Scientist: The target is a tlde1 domain-containing protein from an unclassified Sphingomonas.

Target sequence: MLLIQYYRRSGGLFLQQSDAKLPLGRGYSGTGSGRNNPDLSGVRNVGPIPSGRWLMRADVAASARFAKPVIGLEPLAGTATFGRSGFLVHGDNAAGDASRGCIVLSRGLRQVLSGLIAEGHDVLTVV

Starting minibinder: MKGKYSKKELIKMSEKLAEKTDEVEYKGQINEKNIKKLAKELFEILSGLSKSDFKEVLKRAKNYGKYEGLSPLEKILNKIRVFTRLTVIVLN

In silico complex, binder last:
């Protein structure tokens, strides 16, 4: 019953088990007016990752330009994607504008997520 | 010095430590002073665990042992992050 949650408006990443809810850290998703703006999750290349349940896939080789680990995100049944695809969790760039819908997290946070995936906790709930 | 903490108290202490750890990273305040303070709080939580719970936390922590590309202080921060969460997971 471990829940891993990413909140689009705050960029907060949390673990929840029973009554305990622990912040893991913070990131962002989306660019410009769409950065951390759930109202624009339907807008390709602008809004944050859509809400719903996403399967986390560890150690994907999505792009050579992103430092490892890079985590793939695949929508689970019932998650509306608005025709958008190719979502990842990856690192930031120097400008702080590395997302057009992917979730940007620090390397340390991505390493923690990889450990959680290895323990069988591979569902991310985007809120 | 201190009596035993209840399971509920240890979980609450772990929640607060997680908040402090997040704040330190978010504000770019990863330095020796702040990391030592966080580490002391973690040690207090871990010292409150039963022998069997502590062993389980240590066993699980081995699965998170690769912190490539992090500075020494960032590695310590990540260890604090992991042990804090594992404590809550094991106590539940």
């Amino acid at each position: 019953m471990l829940l891993i949650q990413y909140y689009r408006r705050s960029g907060g990443l949390f673990l929840q088990q029973s009554d305990a809810k622990l912040p893991l850290g913070r990131g962002y998703s989306g660019t410009g007016s769409g950065r951390n703006n759930p109202d624009l999750s339907g807008v390709r290349n602008v809004g944050p990752i859509p809400s719903g349940r996403w399967l986390m896939r560890a150690d994907v080789a999505a792009s050579a330009r992103f430092a490892k680990p890079v985590i793939g995100l695949e929508p689970l049944a019932g998650t509306a994607t608005f025709g958008r695809s190719g979502f990842l969790v990856h690192g930031d760039n120097a400008a702080g504008d590395a997302s057009r819908g992917c979730i940007v997290l620090s390397r340390g946070l991505r390493q923690v997520l990889s450990g959680l995936i290895a323990e069988g906790h591979d569902v991310l709930t985007v809120v | 010095m201190k009596g035993k903490y209840s399971k509920k108290e240890l979980i609450k202490m772990s929640e607060k430590l997680a908040e402090k750890t997040d704040e330190v990273e978010y504000k770019g305040q990863i330095n020796e002073k702040n990391i030592k303070k966080l580490a002391k709080e973690l040690f207090e939580i871990l010292s409150g665990l039963s022998k069997s719970d502590f062993k389980e936390v240590l066993k699980r922590a081995k699965n998170y042992g690769k912190y490539e590309g992090l500075s020494p202080l960032e590695k310590i921060l990540n260890k604090i992050r992991v042990f804090t969460r594992l404590t809550v997971i094991v106590l539940n």

Every structure and change in binding here is a prediction, not a measurement.

Is the binder mutation D22E harmful or helpful?

Colleague: Helpful, the prediction says. In helix 1, both Asp22 and Glu22 rest against target Pro23, Gly25 and Arg26 and form a salt bridge with that arginine, so the contacts don't explain the gain. This candidate becomes the template, the best design so far, on which new mutations are made.

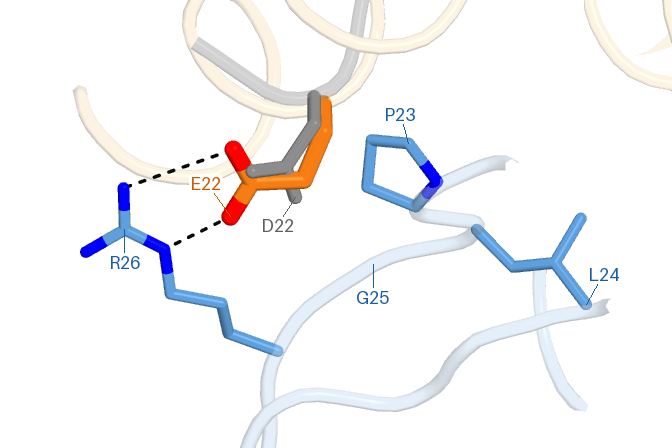
D22E beside target Pro23, Leu24, Gly25 and Arg26, with the old side chain gray, the new one orange and target residues blue. The close-ups each come from a single predicted structure, whose polar contacts are dashed; only those that persist from model to model count as bonds in the text.

Scientist: Does K66V weaken or strengthen binding?

Colleague: It greatly weakens predicted binding. Neither lysine nor valine at this loop position keeps hold of the target. Binder Glu23 loses its salt bridge to target Arg26, but the cause of the drop is unclear.

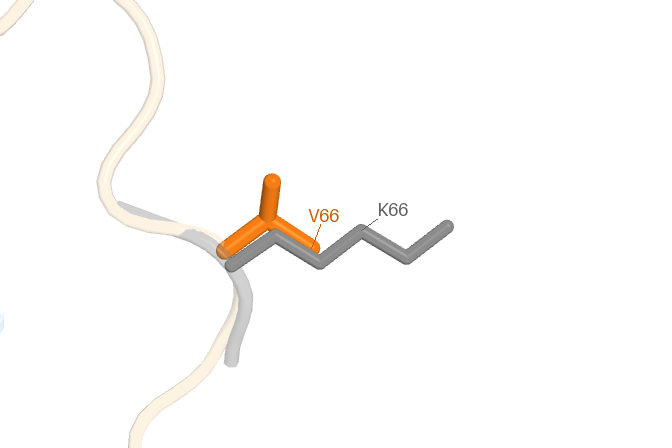
K66V, with no target residue near enough to draw.

Scientist: Suppose R81Y were present. Would the binder be poorer?

Colleague: Yes, it is predicted to be far poorer. Arg81, in helix 4, hydrogen-bonds to the backbone of target Leu24 and lies against Leu24, Leu109 and Val112. The tyrosine candidate cannot be placed reliably. A rigid ring probably cannot reproduce arginine's flexible stem and hydrogen-bonding tip.

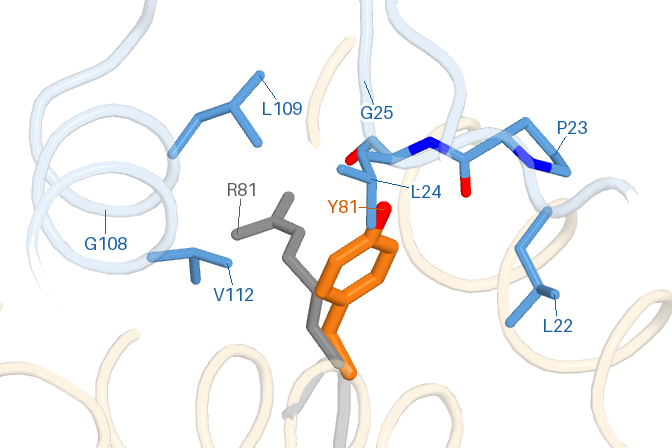
R81Y overlaid on the template's pose, near target Leu24, Leu109 and Val112.

Scientist: How does L70F rank against the template?

Colleague: Far below it in computed binding. The binder's loop residue Leu70 nestles against target Arg107, Gly108 and Gln111. With phenylalanine no trustworthy arrangement emerges, perhaps because the ring is too bulky there.

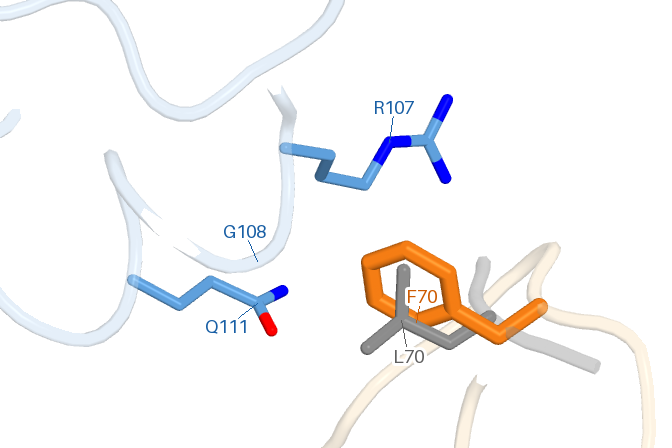
L70F beside target Arg107, Gly108 and Gln111.

Scientist: Would you class Y64F as affinity-enhancing, affinity-reducing or neutral?

Colleague: Affinity-reducing, as modelled. Tyr64, in helix 3, touches target Gly115 and Glu119 and hydrogen-bonds to the latter. Phenylalanine adds contact with target Val112 and Leu116 but lacks the hydroxyl for that bond, which may explain the loss. Binder Ile89 also parts from target Gln17.

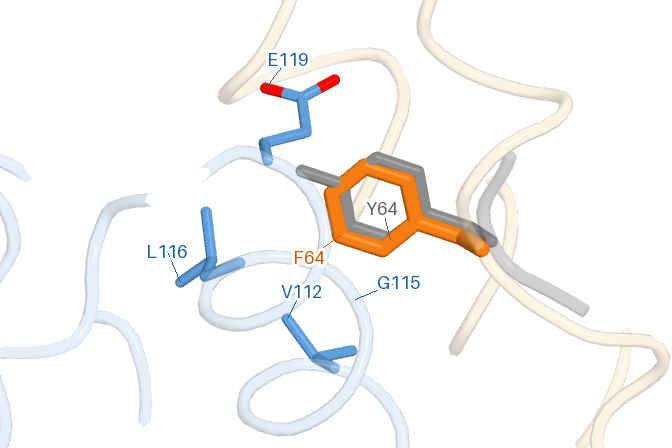
Y64F beside target Val112, Gly115, Leu116 and Glu119.

Scientist: I need a binder at least as good as the template. Does I89M clear that bar?

Colleague: Yes, and it is predicted to surpass it. In helix 4, Ile89 touches target Leu2 and Gln17, while methionine keeps only Gln17. Binder Glu15 and Glu22 gain contact with target Leu22 and Leu24 respectively, though binder Glu23 loses its salt bridge. The benefit may come from the interface resettling. I89M joins D22E in the template.

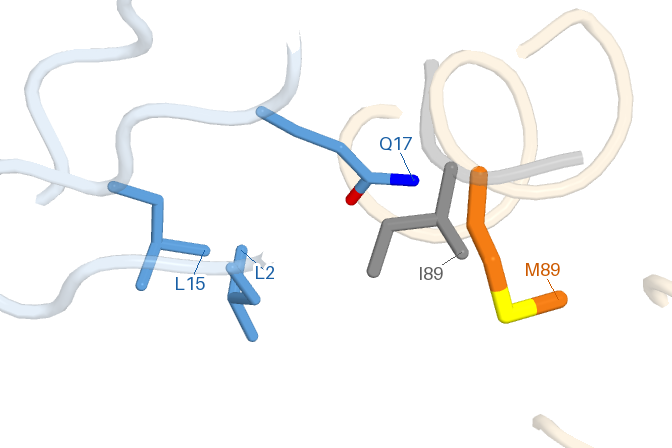
I89M beside target Leu2, Leu15 and Gln17.

Scientist: Does R85M help or harm?

Colleague: It helps predicted binding. Arg85, in helix 4, touches target Leu15 and Leu22 and pairs with Glu119. Methionine instead lies among target Leu15, Leu24, Val112 and Leu116, a greasy patch that plausibly prefers an uncharged side chain. Binder Arg60 takes over the salt bridge, and Met89 reaches target Leu2 and Leu15, though binder Glu22 and Tyr67 let go of target Leu24 and Gln111 respectively. R85M enters the template.

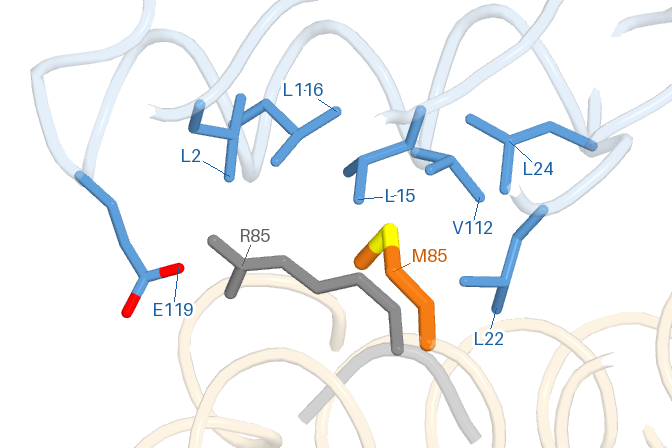
R85M among target Leu15, Leu22, Leu24, Val112, Leu116 and Glu119.

Scientist: Does the reversal E22D strengthen or weaken binding?

Colleague: Neither; computed binding is steady. Aspartate keeps target Pro23 and the Arg26 salt bridge but leaves Gly25. Binder Glu25 loses its hydrogen bond to target Ser106, and binder Arg81 some packing. Glutamate's earlier advantage seems to depend on context, but Glu22 stays.

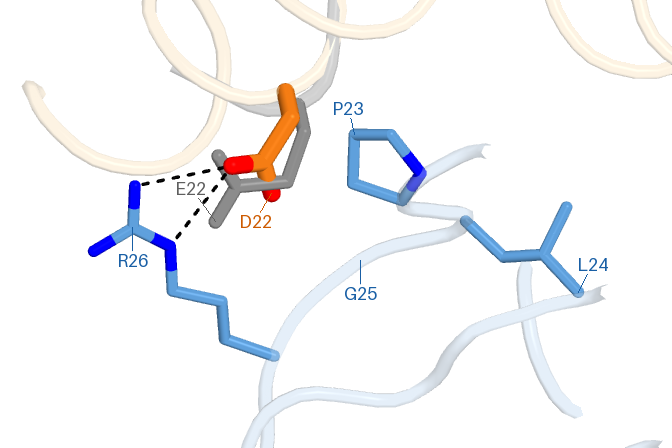
E22D beside target Pro23, Gly25 and Arg26.

Scientist: With E15I, would the binder be poorer?

Colleague: No, it is expected to be about as good. In helix 1, isoleucine still touches target Ala20 but cannot make glutamate's hydrogen bond to the Lys21 backbone. Binder Asn92 also leaves target Gln17. Both lost contacts appear dispensable.

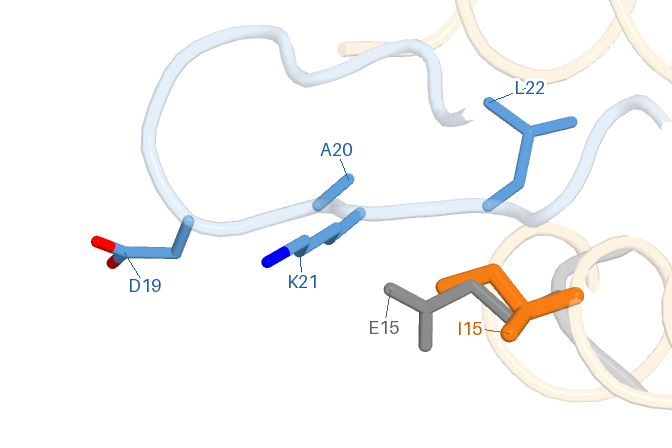
E15I beside target Ala20 and Lys21.

Scientist: Where does E22A rank?

Colleague: Level with the template, by prediction. Alanine gives up glutamate's packing and its salt bridge to target Arg26, only grazing Leu24 and Gly25. This template apparently manages without that charge pair.

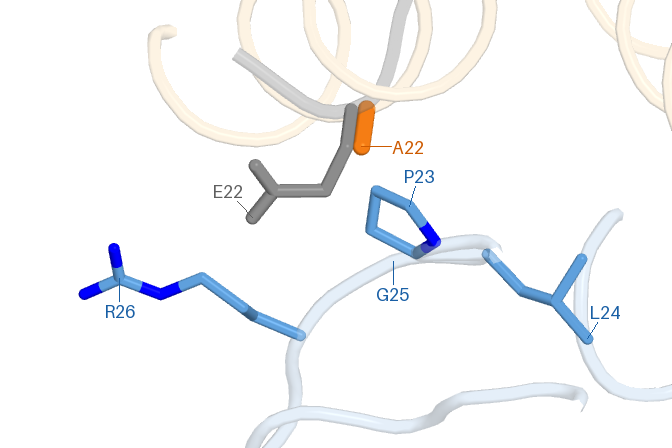
E22A beside target Leu24, Gly25 and Arg26.

Scientist: How would you classify V88R for affinity?

Colleague: Neutral, as computed. In helix 4, valine and arginine both lean on target Leu22, arginine presumably through its hydrocarbon stem. Binder Glu15 loses target Ala20 and Lys21, and binder Met89 its backbone hydrogen bond to target Gln17, at no evident net cost.

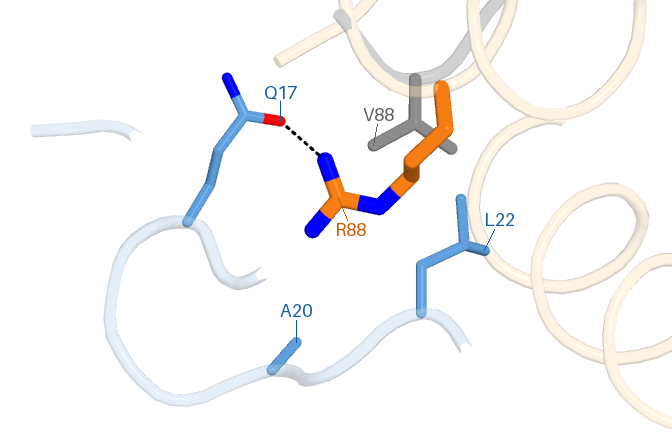
V88R beside target Gln17, Ala20 and Leu22.

Scientist: Is E68R at least as good as the template?

Colleague: No, its predicted binding falls far short. The binder's loop residue Glu68 hydrogen-bonds through its backbone to target Gln111, while the arginine candidate has no dependable placement. A backbone bond doesn't explain a side-chain preference; the charge reversal may disturb the loop or its approach.

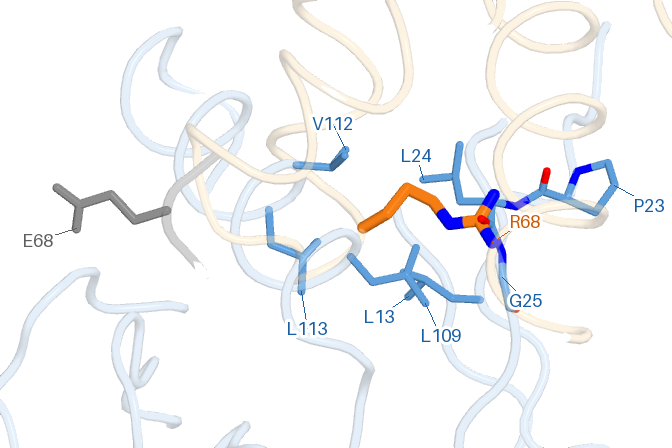
E68R overlaid on the template's pose, with target Leu24, Leu109 and Val112.

Scientist: Is E22L helpful or harmful?

Colleague: Very harmful, according to the prediction. Glu22 sits against target Pro23, Gly25 and Arg26, whereas with leucine the binder's position is uncertain. Since alanine is tolerated, the missing salt bridge is unlikely to be the whole cause. Leucine's branched, nonpolar bulk may fit badly.

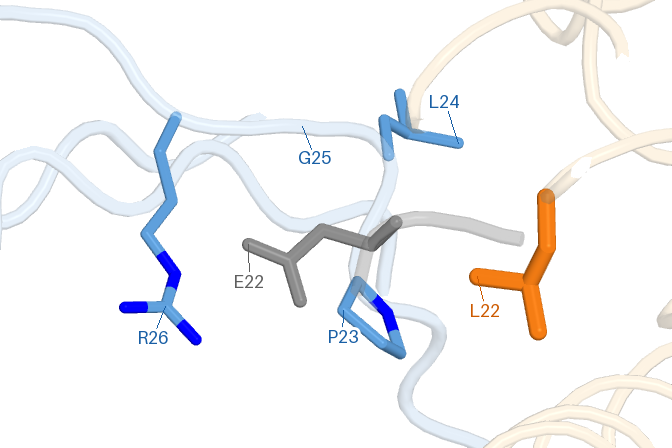
E22L overlaid on the template's pose, near target Pro23, Gly25 and Arg26.

Scientist: Does G69K weaken or strengthen binding?

Colleague: Neither; modelled binding holds. In the binder's loop, Gly69 makes a backbone hydrogen bond to target Arg107. Lysine rests against that arginine instead, possibly an even trade.

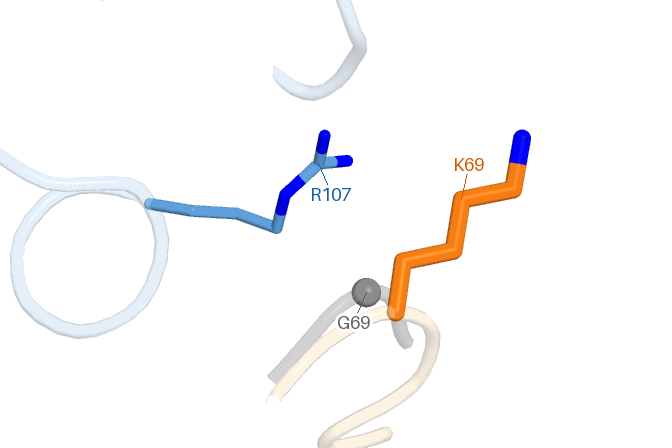
G69K beside target Arg107.

Scientist: Suppose the current template carried K66V. Would it bind more poorly?

Colleague: No, about as well as before, the prediction suggests. Both loop residues merely brush target Gln111. The same mutation is very costly in the earlier template, so the surrounding sequence seems to matter, though the contacts don't show why.

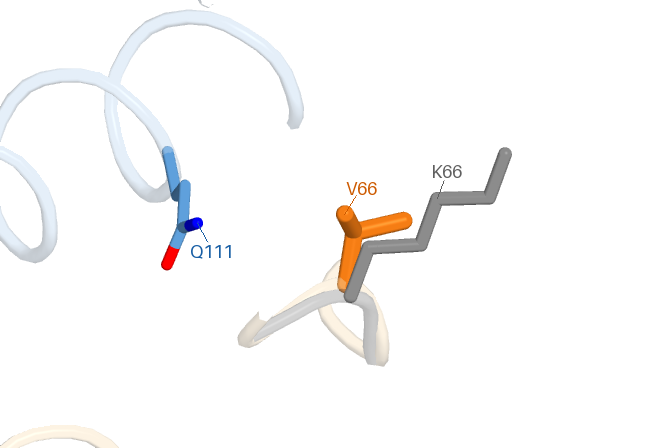
K66V beside target Gln111.

Scientist: How does E19N compare with the template?

Colleague: Level in predicted binding. Glutamate and asparagine both meet target Pro23 from helix 1, suggesting that this contact needs no charge.

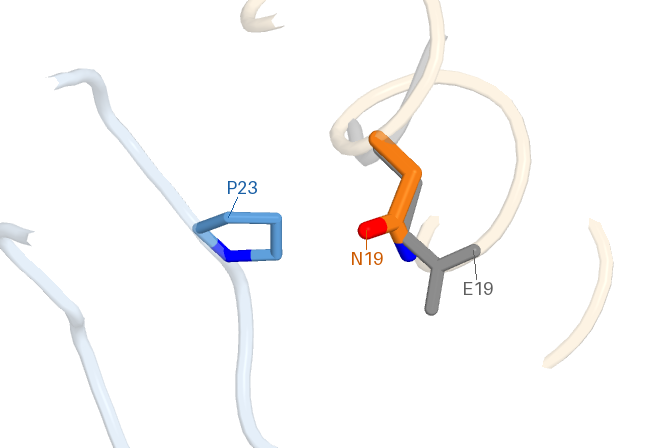
E19N beside target Pro23.

Scientist: Is Y26H affinity-enhancing, affinity-reducing or neutral?

Colleague: It is computed to be neutral. In helix 1, histidine preserves tyrosine's contact with target Arg26 and adds a hydrogen bond to it. Binder Glu25 loses its bond to target Ser106, perhaps offsetting that. The template is unchanged.

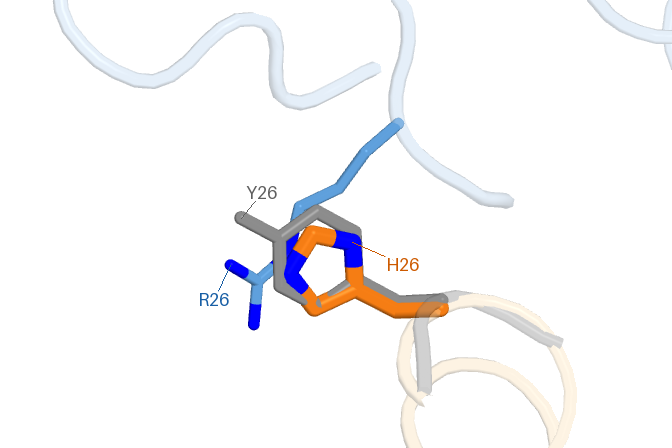
Y26H beside target Arg26.

Scientist: Which candidate is best overall?

Colleague: D22E/R85M/I89M, which is predicted to bind far better than the starting design and has a confidently modelled interface.

Its sequence: MKGKYSKKELIKMSEKLAEKTEEVEYKGQINEKNIKKLAKELFEILSGLSKSDFKEVLKRAKNYGKYEGLSPLEKILNKIRVFTMLTVMVLN

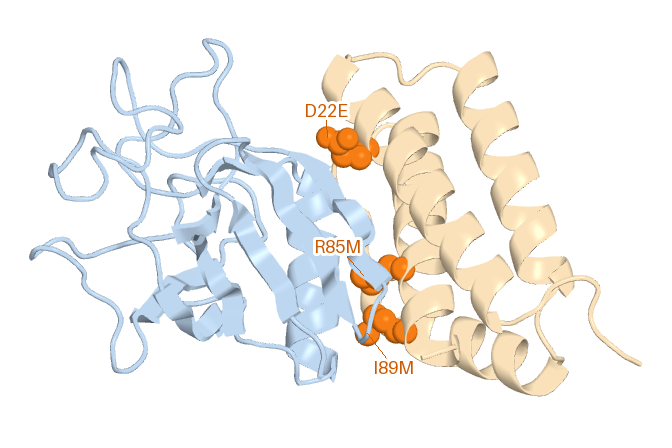
The final complex, with the target pale blue, the binder pale orange and the D22E/R85M/I89M side chains as orange spheres.

Scientist: What does this target want from a binder?

Colleague: The predictions favor flexible, nonpolar methionines at binder positions 85 and 89, covering target Leu2, Leu15, Leu24, Val112 and Leu116. Around that patch they favor keeping binder Arg81 bonded to the target's Leu24 backbone, Tyr64 bonded to target Glu119, and Leu70 against target Arg107 and Gly108. Opposite target Arg26, binder position 22 suits glutamate, although aspartate or alanine serves once both methionines are present. Binder positions 15, 19, 26, 69 and 88 each tolerate the one alternative tried.

They argue against tyrosine at binder position 81, phenylalanine at 64 or 70, arginine at 68 and leucine at 22. Valine at 66 calls for caution, since its predicted effect depends on the template.